Side-chain replacements in an antibody Fv modelled against a Cubilin homolog CUB domain

The target was a CUB domain of the Cubilin homolog from Drosophila melanogaster: CGSIYNALSGKFTSPYYPASYPPNIECLWLLEASMGNSLSLTLESMDLEKSESCNRDYLEVREESESGQLIGVYCGNEVPGVIHSRGAIWMKFKSDDDNVGEGFMASYNYE

The starting antibody Fv, numbered sequentially along each chain, was: VH: QVQLVQSGAEVKKPGASVKVSCKAFGYTFTDSAIHWVRQAPGQGLEWVGWILAFNGVTNYAQKFQGRVTMTRDTSISTAYMELSRLRSDDTAVYYCARLDFKIFKIDIWGQGTMVTVSS VL: DIQMTQSPSSVSASVGDRVTIACRASESVFKELNWYQQRPGKAPQLLIYAVSTLESGVPSRFSGSGSGTDFTLTINSLQPEDFATYYCQQDFGATATFGGGTKLEIK

Predicted structure:
Amino acid sequence: CGSIYNALSGKFTSPYYPASYPPNIECLWLLEASMGNSLSLTLESMDLEKSESCNRDYLEVREESESGQLIGVYCGNEVPGVIHSRGAIWMKFKSDDDNVGEGFMASYNYE
Amino acid sequence: QVQLVQSGAEVKKPGASVKVSCKAFGYTFTDSAIHWVRQAPGQGLEWVGWILAFNGVTNYAQKFQGRVTMTRDTSISTAYMELSRLRSDDTAVYYCARLDFKIFKIDIWGQGTMVTVSS
Amino acid sequence: DIQMTQSPSSVSASVGDRVTIACRASESVFKELNWYQQRPGKAPQLLIYAVSTLESGVPSRFSGSGSGTDFTLTINSLQPEDFATYYCQQDFGATATFGGGTKLEIK
């Protein structure tokens, strides 16, 4: 699961959204930016298993790559505000081996 | 090795119900979803729904909502699809198919179960 | 549910020909599109996933392209074993709807 996106906009979800995501998965997305474009990322909905540090089921967002600067780690059902990046956005969704939720839907646009 | 084996053909009258079974072999059943897809004679594939083997959560195509029930028994690695209030246009081969969570694509299909609805 | 429309519904072609099959979604499925091959009397088999990625063992004469709502399956240099019915299928989100199919007949 996961993909590389390089169009001016895009939309993607956790697997089987909004019914239920599977346990023990890891999905990776790379939202490429070209020609110095900035990106905006909107989490339109989210229902991930809540945990104290988002260390069970979570969505991790970073600039550029898996080693890039951390933008945030999210779980539960309260979506963050629009996320902005000067360049590409790297995302990881990870679920642990038990409780699951409906998942998430996200969209991005070039700014 | 990895395979899905379905129950045998059924002949039913309009208004009856049918329950088709799909037994999984050679893999960890709970690491998958089971999709159900039907094909009327000479027609195309029609998605009926899926069930997550792990927790039994289902999703049905709108056309079948209210008439289909999907269940599973993890102790015998078996999924079931029950279709009620049958009518003649439900005559089809019903397939079960595995989506493995490691690869997120449907990769293994059962042999199909012919269900014939006739008066 | 997202509706998938395939064209043409059937095509006749000769060995060695190039064949193109179109698939259109009623709303964007982005890159969540797969192609299946079904030979007579057999269950469908996955051919292409994520628009353009060939399943293991699928010959390189098959290719897929497109994004959003419009997708294409191409078979270059058609072989006798390629006569079959081909289906597109979207898997965006929680549904998995199929196109109506394209029957490929080889002369």
């Amino acid at each position: 699961c996961g993909s590389i996106y390089n169009a001016l906009s895009g939309k993607f979800t956790s697997p089987y959204y909004p019914a239920s995501y599977p346990p023990n998965i890891e999905c990776l997305w790379l939202l490429e930016a070209s020609m110095g474009n900035s990106l905006s990322l909107t989490l339109e909905s989210m229902d991930l298993e809540k945990s104290e540090s988002c260390n069970r089921d979570y969505l991790e967002v970073r600039e550029e790559s898996e080693s890039g600067q951390l933008i945030g780690v999210y779980c539960g059902n309260e979506v963050p505000g629009v996320i902005h990046s000067r360049g590409a956005i790297w995302m990881k969704f990870k679920s642990d081996d038990d409780n699951v939720g409906e998942g998430f839907m996200a969209s991005y646009n070039y700014e | 090795q990895v395979q899905l084996v379905q129950s045998g053909a059924e002949v039913k009258k309009p208004g009856a119900s049918v329950k088709v079974s799909c037994k999984a072999f050679g893999y960890t059943f709970t690491d998958s979803a089971i999709h159900w897809v039907r094909q009327a004679p000479g027609q195309g594939l029609e998605w009926v729904g899926w069930i997550l083997a792990f927790n039994g959560v289902t999703n049905y195509a709108q056309k079948f909502q209210g008439r289909v029930t999907m269940t599973r028994d993890t102790s015998i690695s078996t999924a079931y699809m029950e279709l009620s209030r049958l009518r003649s246009d439900d005559t089809a081969v019903y397939y079960c198919a595995r989506l493995d969570f490691k690869i997120f694509k449907i990769d293994i299909w059962g042999q199909g179960t012919m269900v014939t609805v006739s008066s | 549910d997202i509706q998938m429309t395939q064209s043409p519904s059937s095509v006749s072609a000769s060995v060695g020909d190039r064949v193109t099959i179109a698939c259109r979604a009623s709303e964007s499925v982005f890159k969540e599109l797969n192609w299946y091959q079904q030979r007579p009397g057999k269950a469908p088999q996955l051919l292409i996933y994520a628009v353009s990625t060939l399943e293991s063992g699928v010959p390189s004469r098959f290719s897929g392209s497109g994004s959003g709502t419009d997708f294409t399956l191409t078979i270059n240099s058609l072989q006798p074993e390629d006569f079959a019915t081909y289906y597109c299928q979207q898997d965006f989100g929680a549904t998995a709807t199929f196109g109506g199919g394209t029957k490929l007949e080889i002369k």

All structures and binding effects described here were computed, and none was measured.

The first mutant changed VL lysine 31 to glutamate, phenylalanine 92 to tryptophan and glycine 93 to leucine. VL Phe92 had rested against target Lys11, while the other two only grazed the target. Predicted binding was stronger, and all three replacements were kept. VL Trp92 spread across target Lys11, Phe12, Thr13 and Met105, VL Leu93 met target Tyr17, and VL Glu31 brushed target Tyr5. The larger side chains probably buried more surface, although their contributions could not be separated.

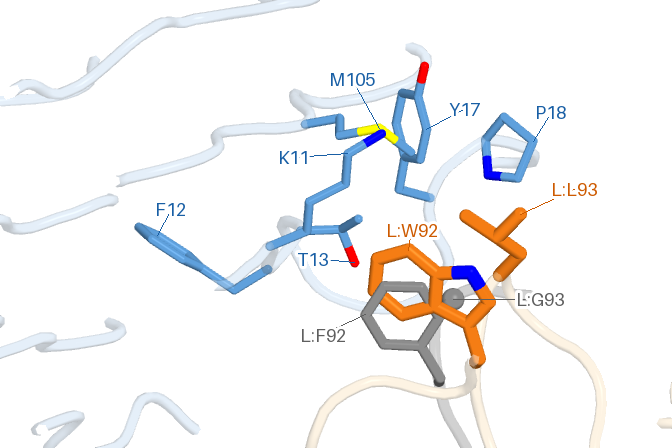
VL phenylalanine 92 to tryptophan and glycine 93 to leucine, with old side chains gray, new ones orange, and target residues including Lys11, Phe12, Tyr17 and Met105 blue. Only one of the repeated predictions is pictured each time, with dashes for its possible hydrogen bonds; only those that persist from model to model count as bonds in the text.

On this background, VH valine 57, at the margin of target Ala19, was changed to glutamine. The calculation favored the replacement, and it was carried forward. VH Gln57 lay against target Ala19 and hydrogen-bonded to the backbone and side chain of target Ser20, suggesting that a long polar side chain suited this loop.

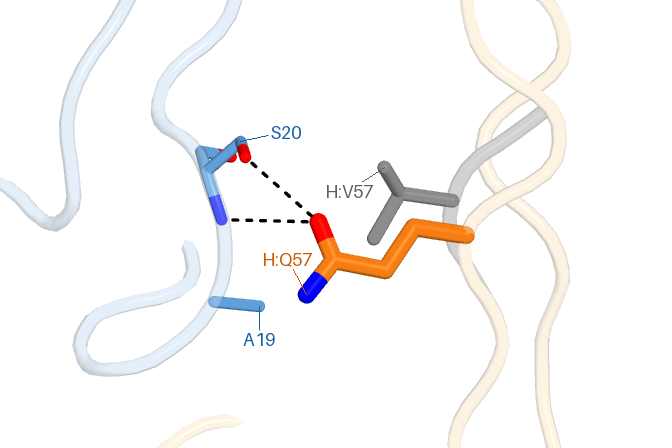
VH valine 57 to glutamine, beside target Ala19 and Ser20.

The next mutant changed that VH glutamine 57 to glycine, and VH phenylalanine 54, which covered target Pro22, Pro23 and Val100, to leucine. The modelled interaction got weaker. VH Gly57 made no lasting contact, and VH Leu54 retained only target Pro23. Both lost hydrogen bonds and reduced packing may have contributed.

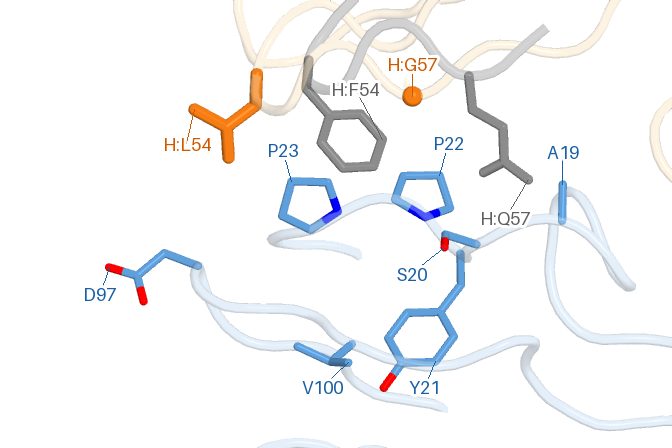
VH phenylalanine 54 to leucine and glutamine 57 to glycine, near target Ala19, Ser20, Pro22 and Pro23.

VH leucine 99 to proline was paired with VL leucine 93 to valine. These leucines had contacted target Tyr16 and Tyr17, respectively. Predicted binding was essentially unchanged, and the pair was not retained. Both smaller residues only skimmed the target, but new contacts, including a backbone hydrogen bond between VH Lys102 and target Cys1, may have compensated.

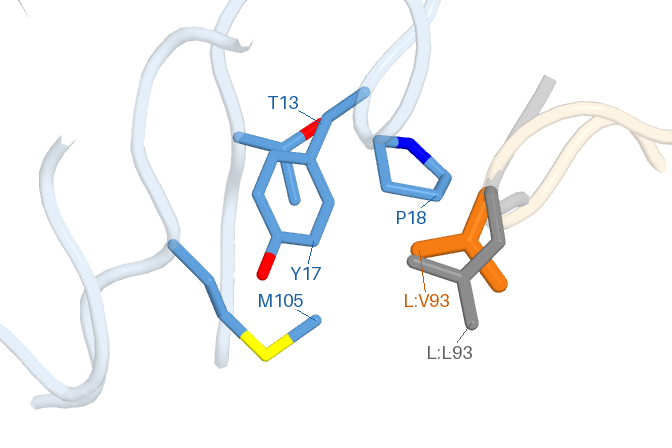
VL leucine 93 to valine, with target Thr13, Tyr17, Pro18 and Met105.

Another mutant combined VH phenylalanine 104 to tryptophan, VL phenylalanine 30 to leucine and VL leucine 93 to serine. VH Phe104 had sat among target Cys1, Pro15, Tyr16, Pro22 and Ile25, VL Phe30 against target Gly10 and Lys11, and VL Leu93 against target Tyr17. Predicted binding was far weaker. VH Trp104 kept the same neighbours, but VL Leu30 shifted to target Tyr5, VL Ser93 disengaged, and VH His35 and Leu99 lost interactions with target Tyr16. The cost probably reflected loosening across both chains.

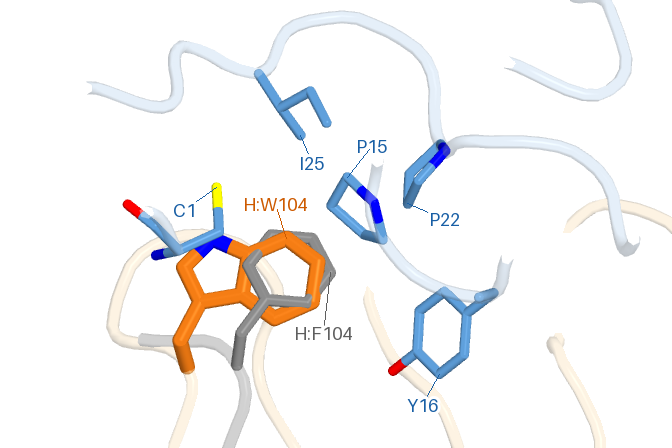
VH phenylalanine 104 to tryptophan, among target Cys1, Pro15, Tyr16, Pro22 and Ile25.

VH leucine 52, which leaned on target Tyr16, was then changed to tyrosine. The calculation showed no clear preference, so leucine stayed. VH Tyr52 still contacted target Tyr16 and added packing and a backbone hydrogen bond at target Ser20. The cost of removing water from these polar groups may have offset the gain.

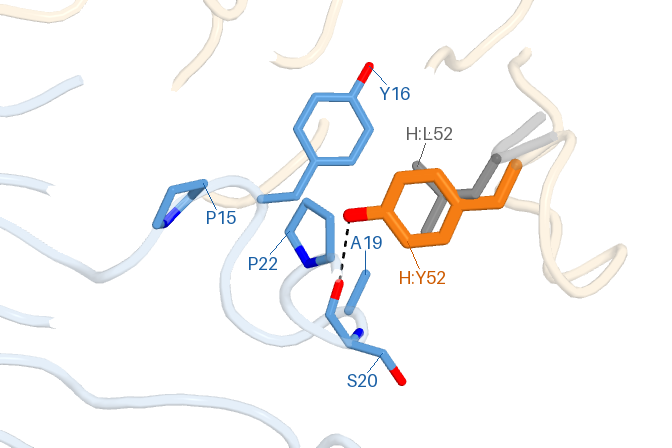
VH leucine 52 to tyrosine, near target Tyr16, Ala19 and Ser20.

Changing VH phenylalanine 54 to tyrosine added a hydroxyl to the ring beside target Pro22, Pro23 and Val100. This mutant was inferior by the score. VH Tyr54 kept both prolines and hydrogen-bonded to the backbone of target Tyr21, but lost target Val100. A wholly nonpolar ring appeared to suit this patch better.

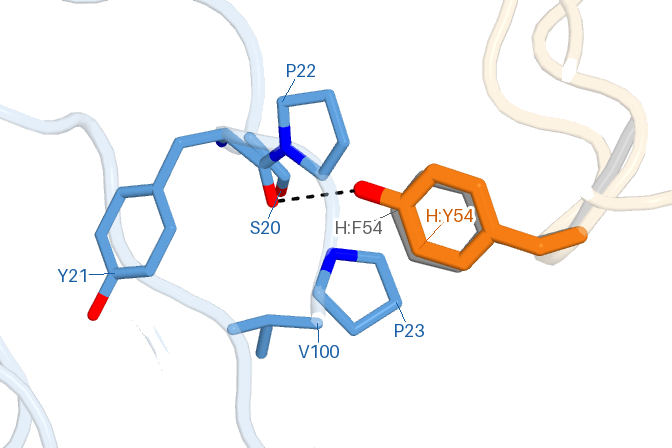
VH phenylalanine 54 to tyrosine, with target Tyr21, Pro22, Pro23 and Val100.

VH leucine 52 to tyrosine then returned alongside VH leucine 99 to asparagine. Both leucines had touched target Tyr16. The modelled interaction got stronger, making this the best design so far. VH Tyr52 again engaged target Ser20, VH Asn99 hydrogen-bonded to target Tyr16 while packing against it, and VL Ala94 gained a backbone hydrogen bond with target Tyr17. Since the tyrosine alone had been neutral, the gain probably depended on asparagine offering target Tyr16 a polar partner.

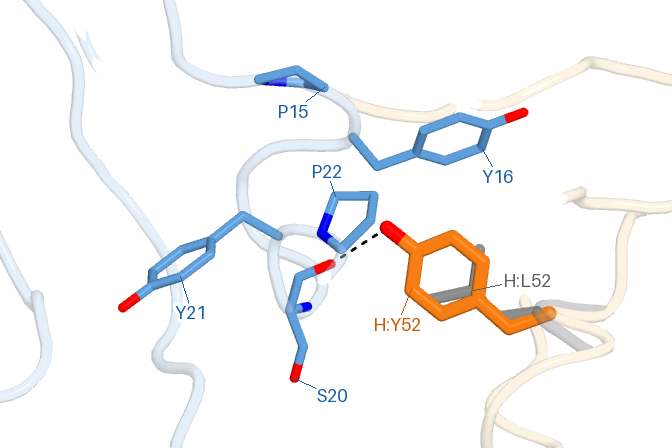
VH leucine 52 to tyrosine, alongside target Pro15, Tyr16 and Ser20.

From this design, VH histidine 35 was changed to glutamine, VL tryptophan 92 to tyrosine and VL leucine 93 to phenylalanine. The histidine had hydrogen-bonded to target Tyr16, the tryptophan had covered target Lys11 to Thr13 and Met105, and the leucine had met target Tyr17. The calculation strongly disfavored the combination. No reliable binding arrangement emerged, so contacts could not explain the loss.

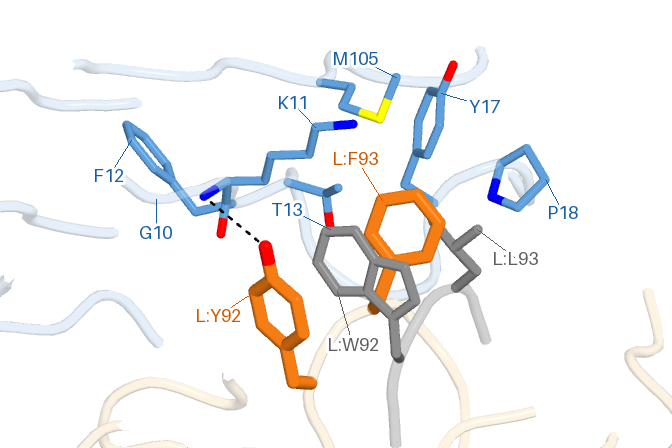
VL tryptophan 92 to tyrosine and leucine 93 to phenylalanine, with target Lys11, Phe12, Tyr17 and Met105.

VH phenylalanine 54, now resting on target Pro23, was changed to leucine on its own. Predicted binding was reduced. VH Leu54 only grazed target Pro23 and target Asn99, and some contacts elsewhere disappeared. Aromatic faces often stack well on proline rings, which leucine probably could not reproduce.

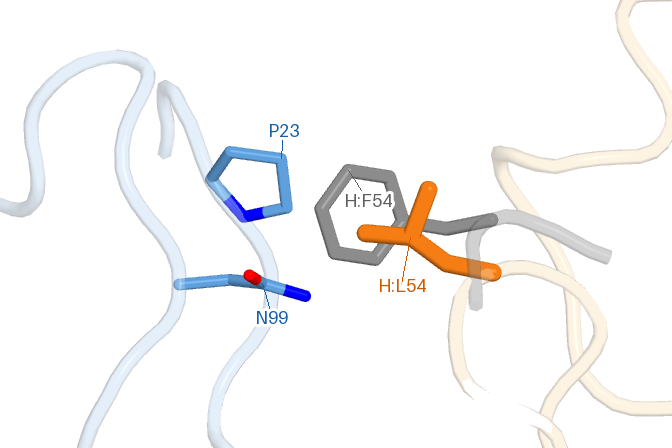
VH phenylalanine 54 to leucine, beside target Pro23 and target Asn99.

The same contact with target Pro23 was involved when VH phenylalanine 54 was changed to isoleucine. Predicted binding was weaker. The branched side chain scarcely reached the proline, supporting the inference that hydrophobicity without a flat ring was insufficient.

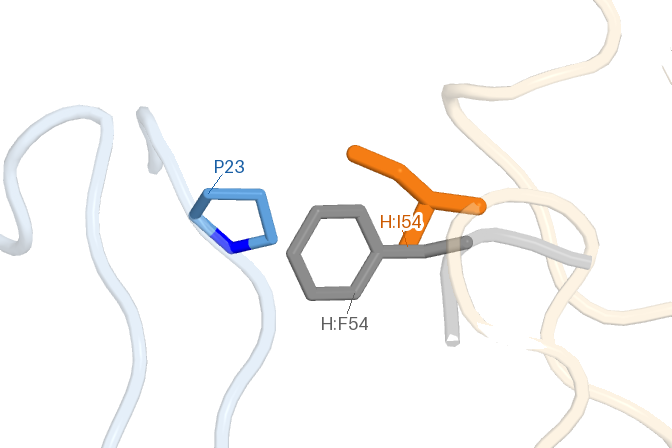
VH phenylalanine 54 to isoleucine, beside target Pro23.

VH glutamine 57 to isoleucine was combined with VL phenylalanine 30 to tyrosine. The glutamine had engaged target Ala19 and Ser20, and the phenylalanine target Gly10 and Lys11. By the score, the mutant was inferior to the best design so far. VH Ile57 lost the hydrogen bonds to target Ser20, and VL Tyr30 kept only target Lys11. Either loss could have been responsible.

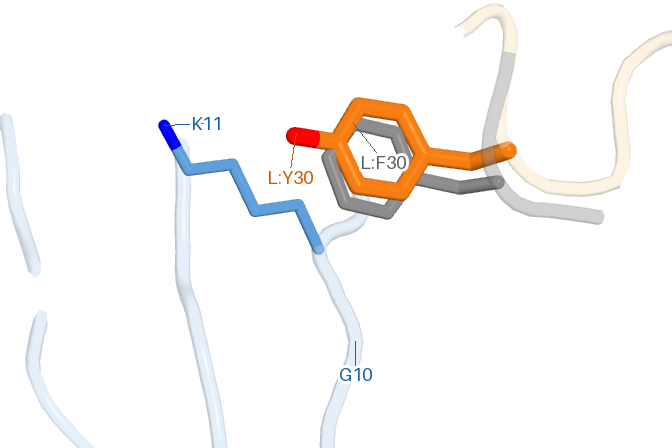
VL phenylalanine 30 to tyrosine, with target Gly10 and Lys11.

Next came VH tyrosine 52 to phenylalanine and VH asparagine 99 to threonine, at positions hydrogen-bonded to target Ser20 and Tyr16, respectively. Predicted binding stayed about the same, and neither was adopted. VH Phe52 touched only target Tyr16, while VH Thr99 preserved a hydrogen bond to that residue. A small polar partner for target Tyr16 thus seemed more useful than the bond from VH Tyr52.

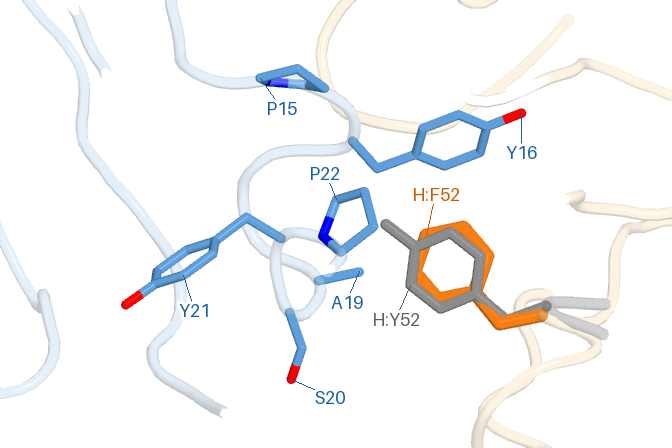
VH tyrosine 52 to phenylalanine, near target Tyr16, Ala19 and Ser20.

Two starting residues were restored by changing VH asparagine 99 to leucine and VL tryptophan 92 to phenylalanine. The asparagine had bonded to target Tyr16, and the tryptophan had spanned target Lys11, Phe12, Thr13 and Met105. The modelled interaction got much weaker. VH Leu99 packed without the hydrogen bond, and VL Phe92 merely brushed target Met105. Losing the polar contact and the broad strand coverage together probably accounted for the drop.

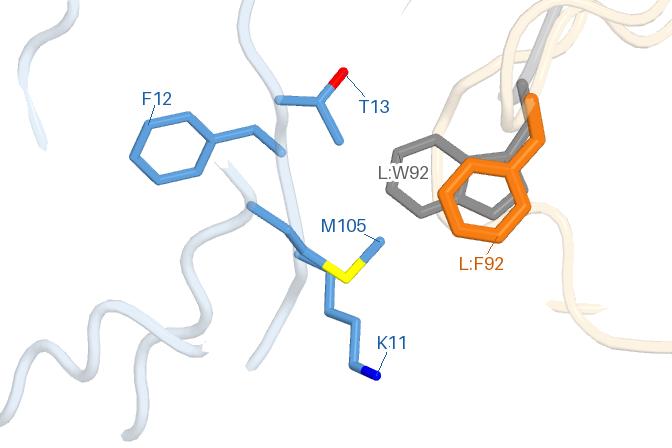
VL tryptophan 92 to phenylalanine, with target Lys11, Phe12, Thr13 and Met105.

A further mutant changed VH alanine 33 to valine and VH tryptophan 50 to alanine. Both had contacted target Tyr16, and the tryptophan also target Ala19. Predicted binding hardly moved, and the pair was set aside. VH Val33 stayed against target Tyr16, whereas VH Ala50 lost contact. New packing by VH Tyr52 on target Ala19 and VH Phe54 on target Tyr16 and Tyr21 may have made up for the missing ring.

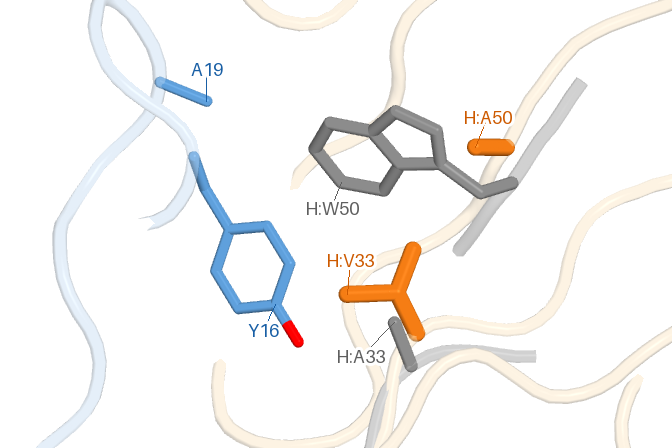
VH alanine 33 to valine and tryptophan 50 to alanine, beside target Tyr16 and Ala19.

Three VH replacements followed: phenylalanine 54 to aspartate, glutamine 57 to asparagine and phenylalanine 101 to tyrosine. The phenylalanines had touched target Pro23 and Pro22, respectively, and the glutamine target Ala19 and Ser20. Predicted binding was greatly reduced. Although VH Tyr101 added target Ile25, VH Asp54 hardly met target Pro23 and VH Asn57 had no stable partner. A charge probably suited the proline poorly, and the shorter amide may have fallen short of target Ser20.

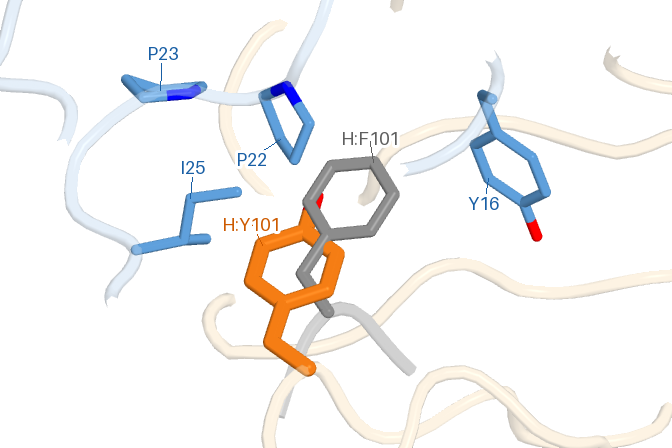
VH phenylalanine 101 to tyrosine, with target Tyr16, Pro22, Pro23 and Ile25.

VH phenylalanine 54 to tyrosine was also combined with VH phenylalanine 104 to leucine and VL phenylalanine 30 to isoleucine. On the target, these rings had respectively contacted Pro23, the cluster around Pro15 and Pro22, and Gly10 and Lys11. The mutant was far inferior by the score. VH Tyr54 retained target Pro23, but VH Leu104 lost target Pro22 and Ile25, and VL Ile30 lost target Gly10. Reduced coverage may have compounded the penalty already seen for VH Tyr54 alone.

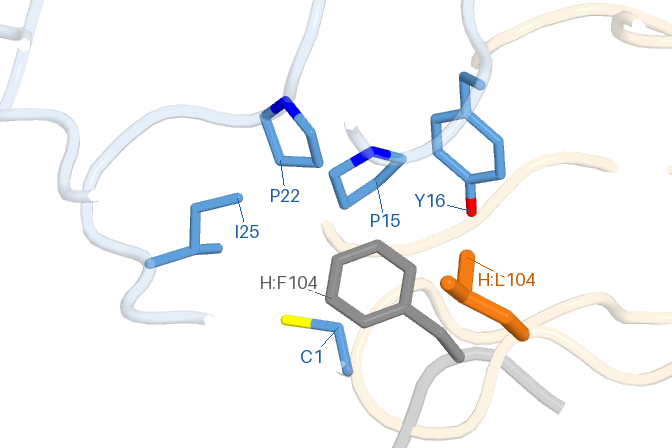
VH phenylalanine 104 to leucine, among target Cys1, Pro15, Tyr16, Pro22 and Ile25.

VH tyrosine 52 to leucine was paired with VL glutamate 32 to phenylalanine. The tyrosine had engaged target Tyr16 and Ser20, while the glutamate lightly touched target Tyr5. Predicted binding was effectively unchanged, and the mutant was not kept. VH Leu52 retained only target Tyr16, and VL Phe32 reached target Phe12. This fitted a tolerant VH position 52, although a gain and a loss might have cancelled.

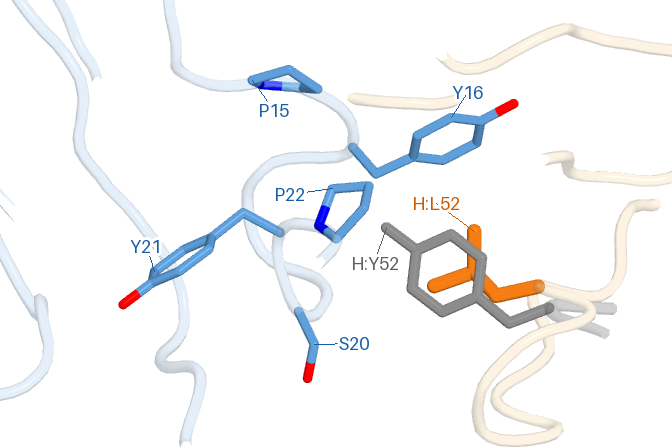
VH tyrosine 52 to leucine, near target Pro15, Tyr16 and Ser20.

The best design overall was the eighth mutant, whose predicted binding was far stronger than that of the starting Fv and whose interface was modelled with confidence. It carried VH Tyr52, Gln57 and Asn99 with VL Glu31, Trp92 and Leu93: VH: QVQLVQSGAEVKKPGASVKVSCKAFGYTFTDSAIHWVRQAPGQGLEWVGWIYAFNGQTNYAQKFQGRVTMTRDTSISTAYMELSRLRSDDTAVYYCARNDFKIFKIDIWGQGTMVTVSS VL: DIQMTQSPSSVSASVGDRVTIACRASESVFEELNWYQQRPGKAPQLLIYAVSTLESGVPSRFSGSGSGTDFTLTINSLQPEDFATYYCQQDWLATATFGGGTKLEIK

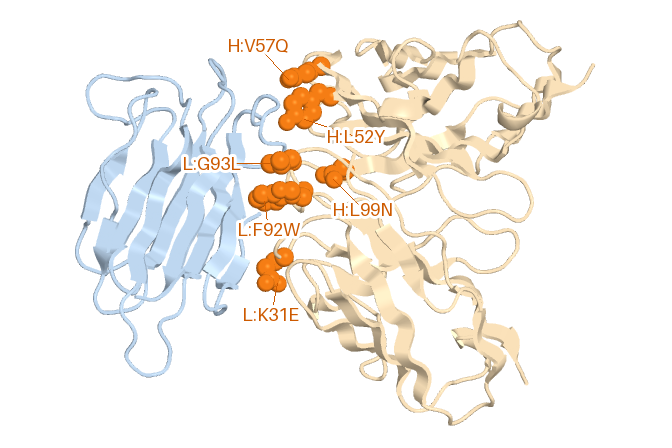
The final complex, with the target pale blue, the binder pale orange and side chains that differ from the start as orange spheres.

Taken together, the predictions favored a binder that enclosed the target loop from Pro15 to Pro23 and covered the neighbouring strands. They preferred a small hydrogen-bonding residue at VH 99, asparagine or apparently threonine, for target Tyr16, the long amide of VH Gln57 for target Ser20, and phenylalanine at VH 54 for target Pro23. Broad packing came from VH Phe104 around target Pro15 and Pro22, VL Trp92 and Phe30 on the strands, and VL Leu93 on target Tyr17, although these were varied only in combinations. VH 52 accepted leucine or an aromatic ring, and VH Trp50 could be spared when valine occupied VH 33.

The predictions argued against aliphatic or more polar residues at VH 54, and against combinations that removed the hydrogen bonds of VH 57 or replaced the rings at VH 104, VL 30 or VL 92. Extra hydrogen bonds were not favored everywhere: they accompanied predicted gains at VH 57 and VH 99, no change at VH 52, and a loss at VH 54.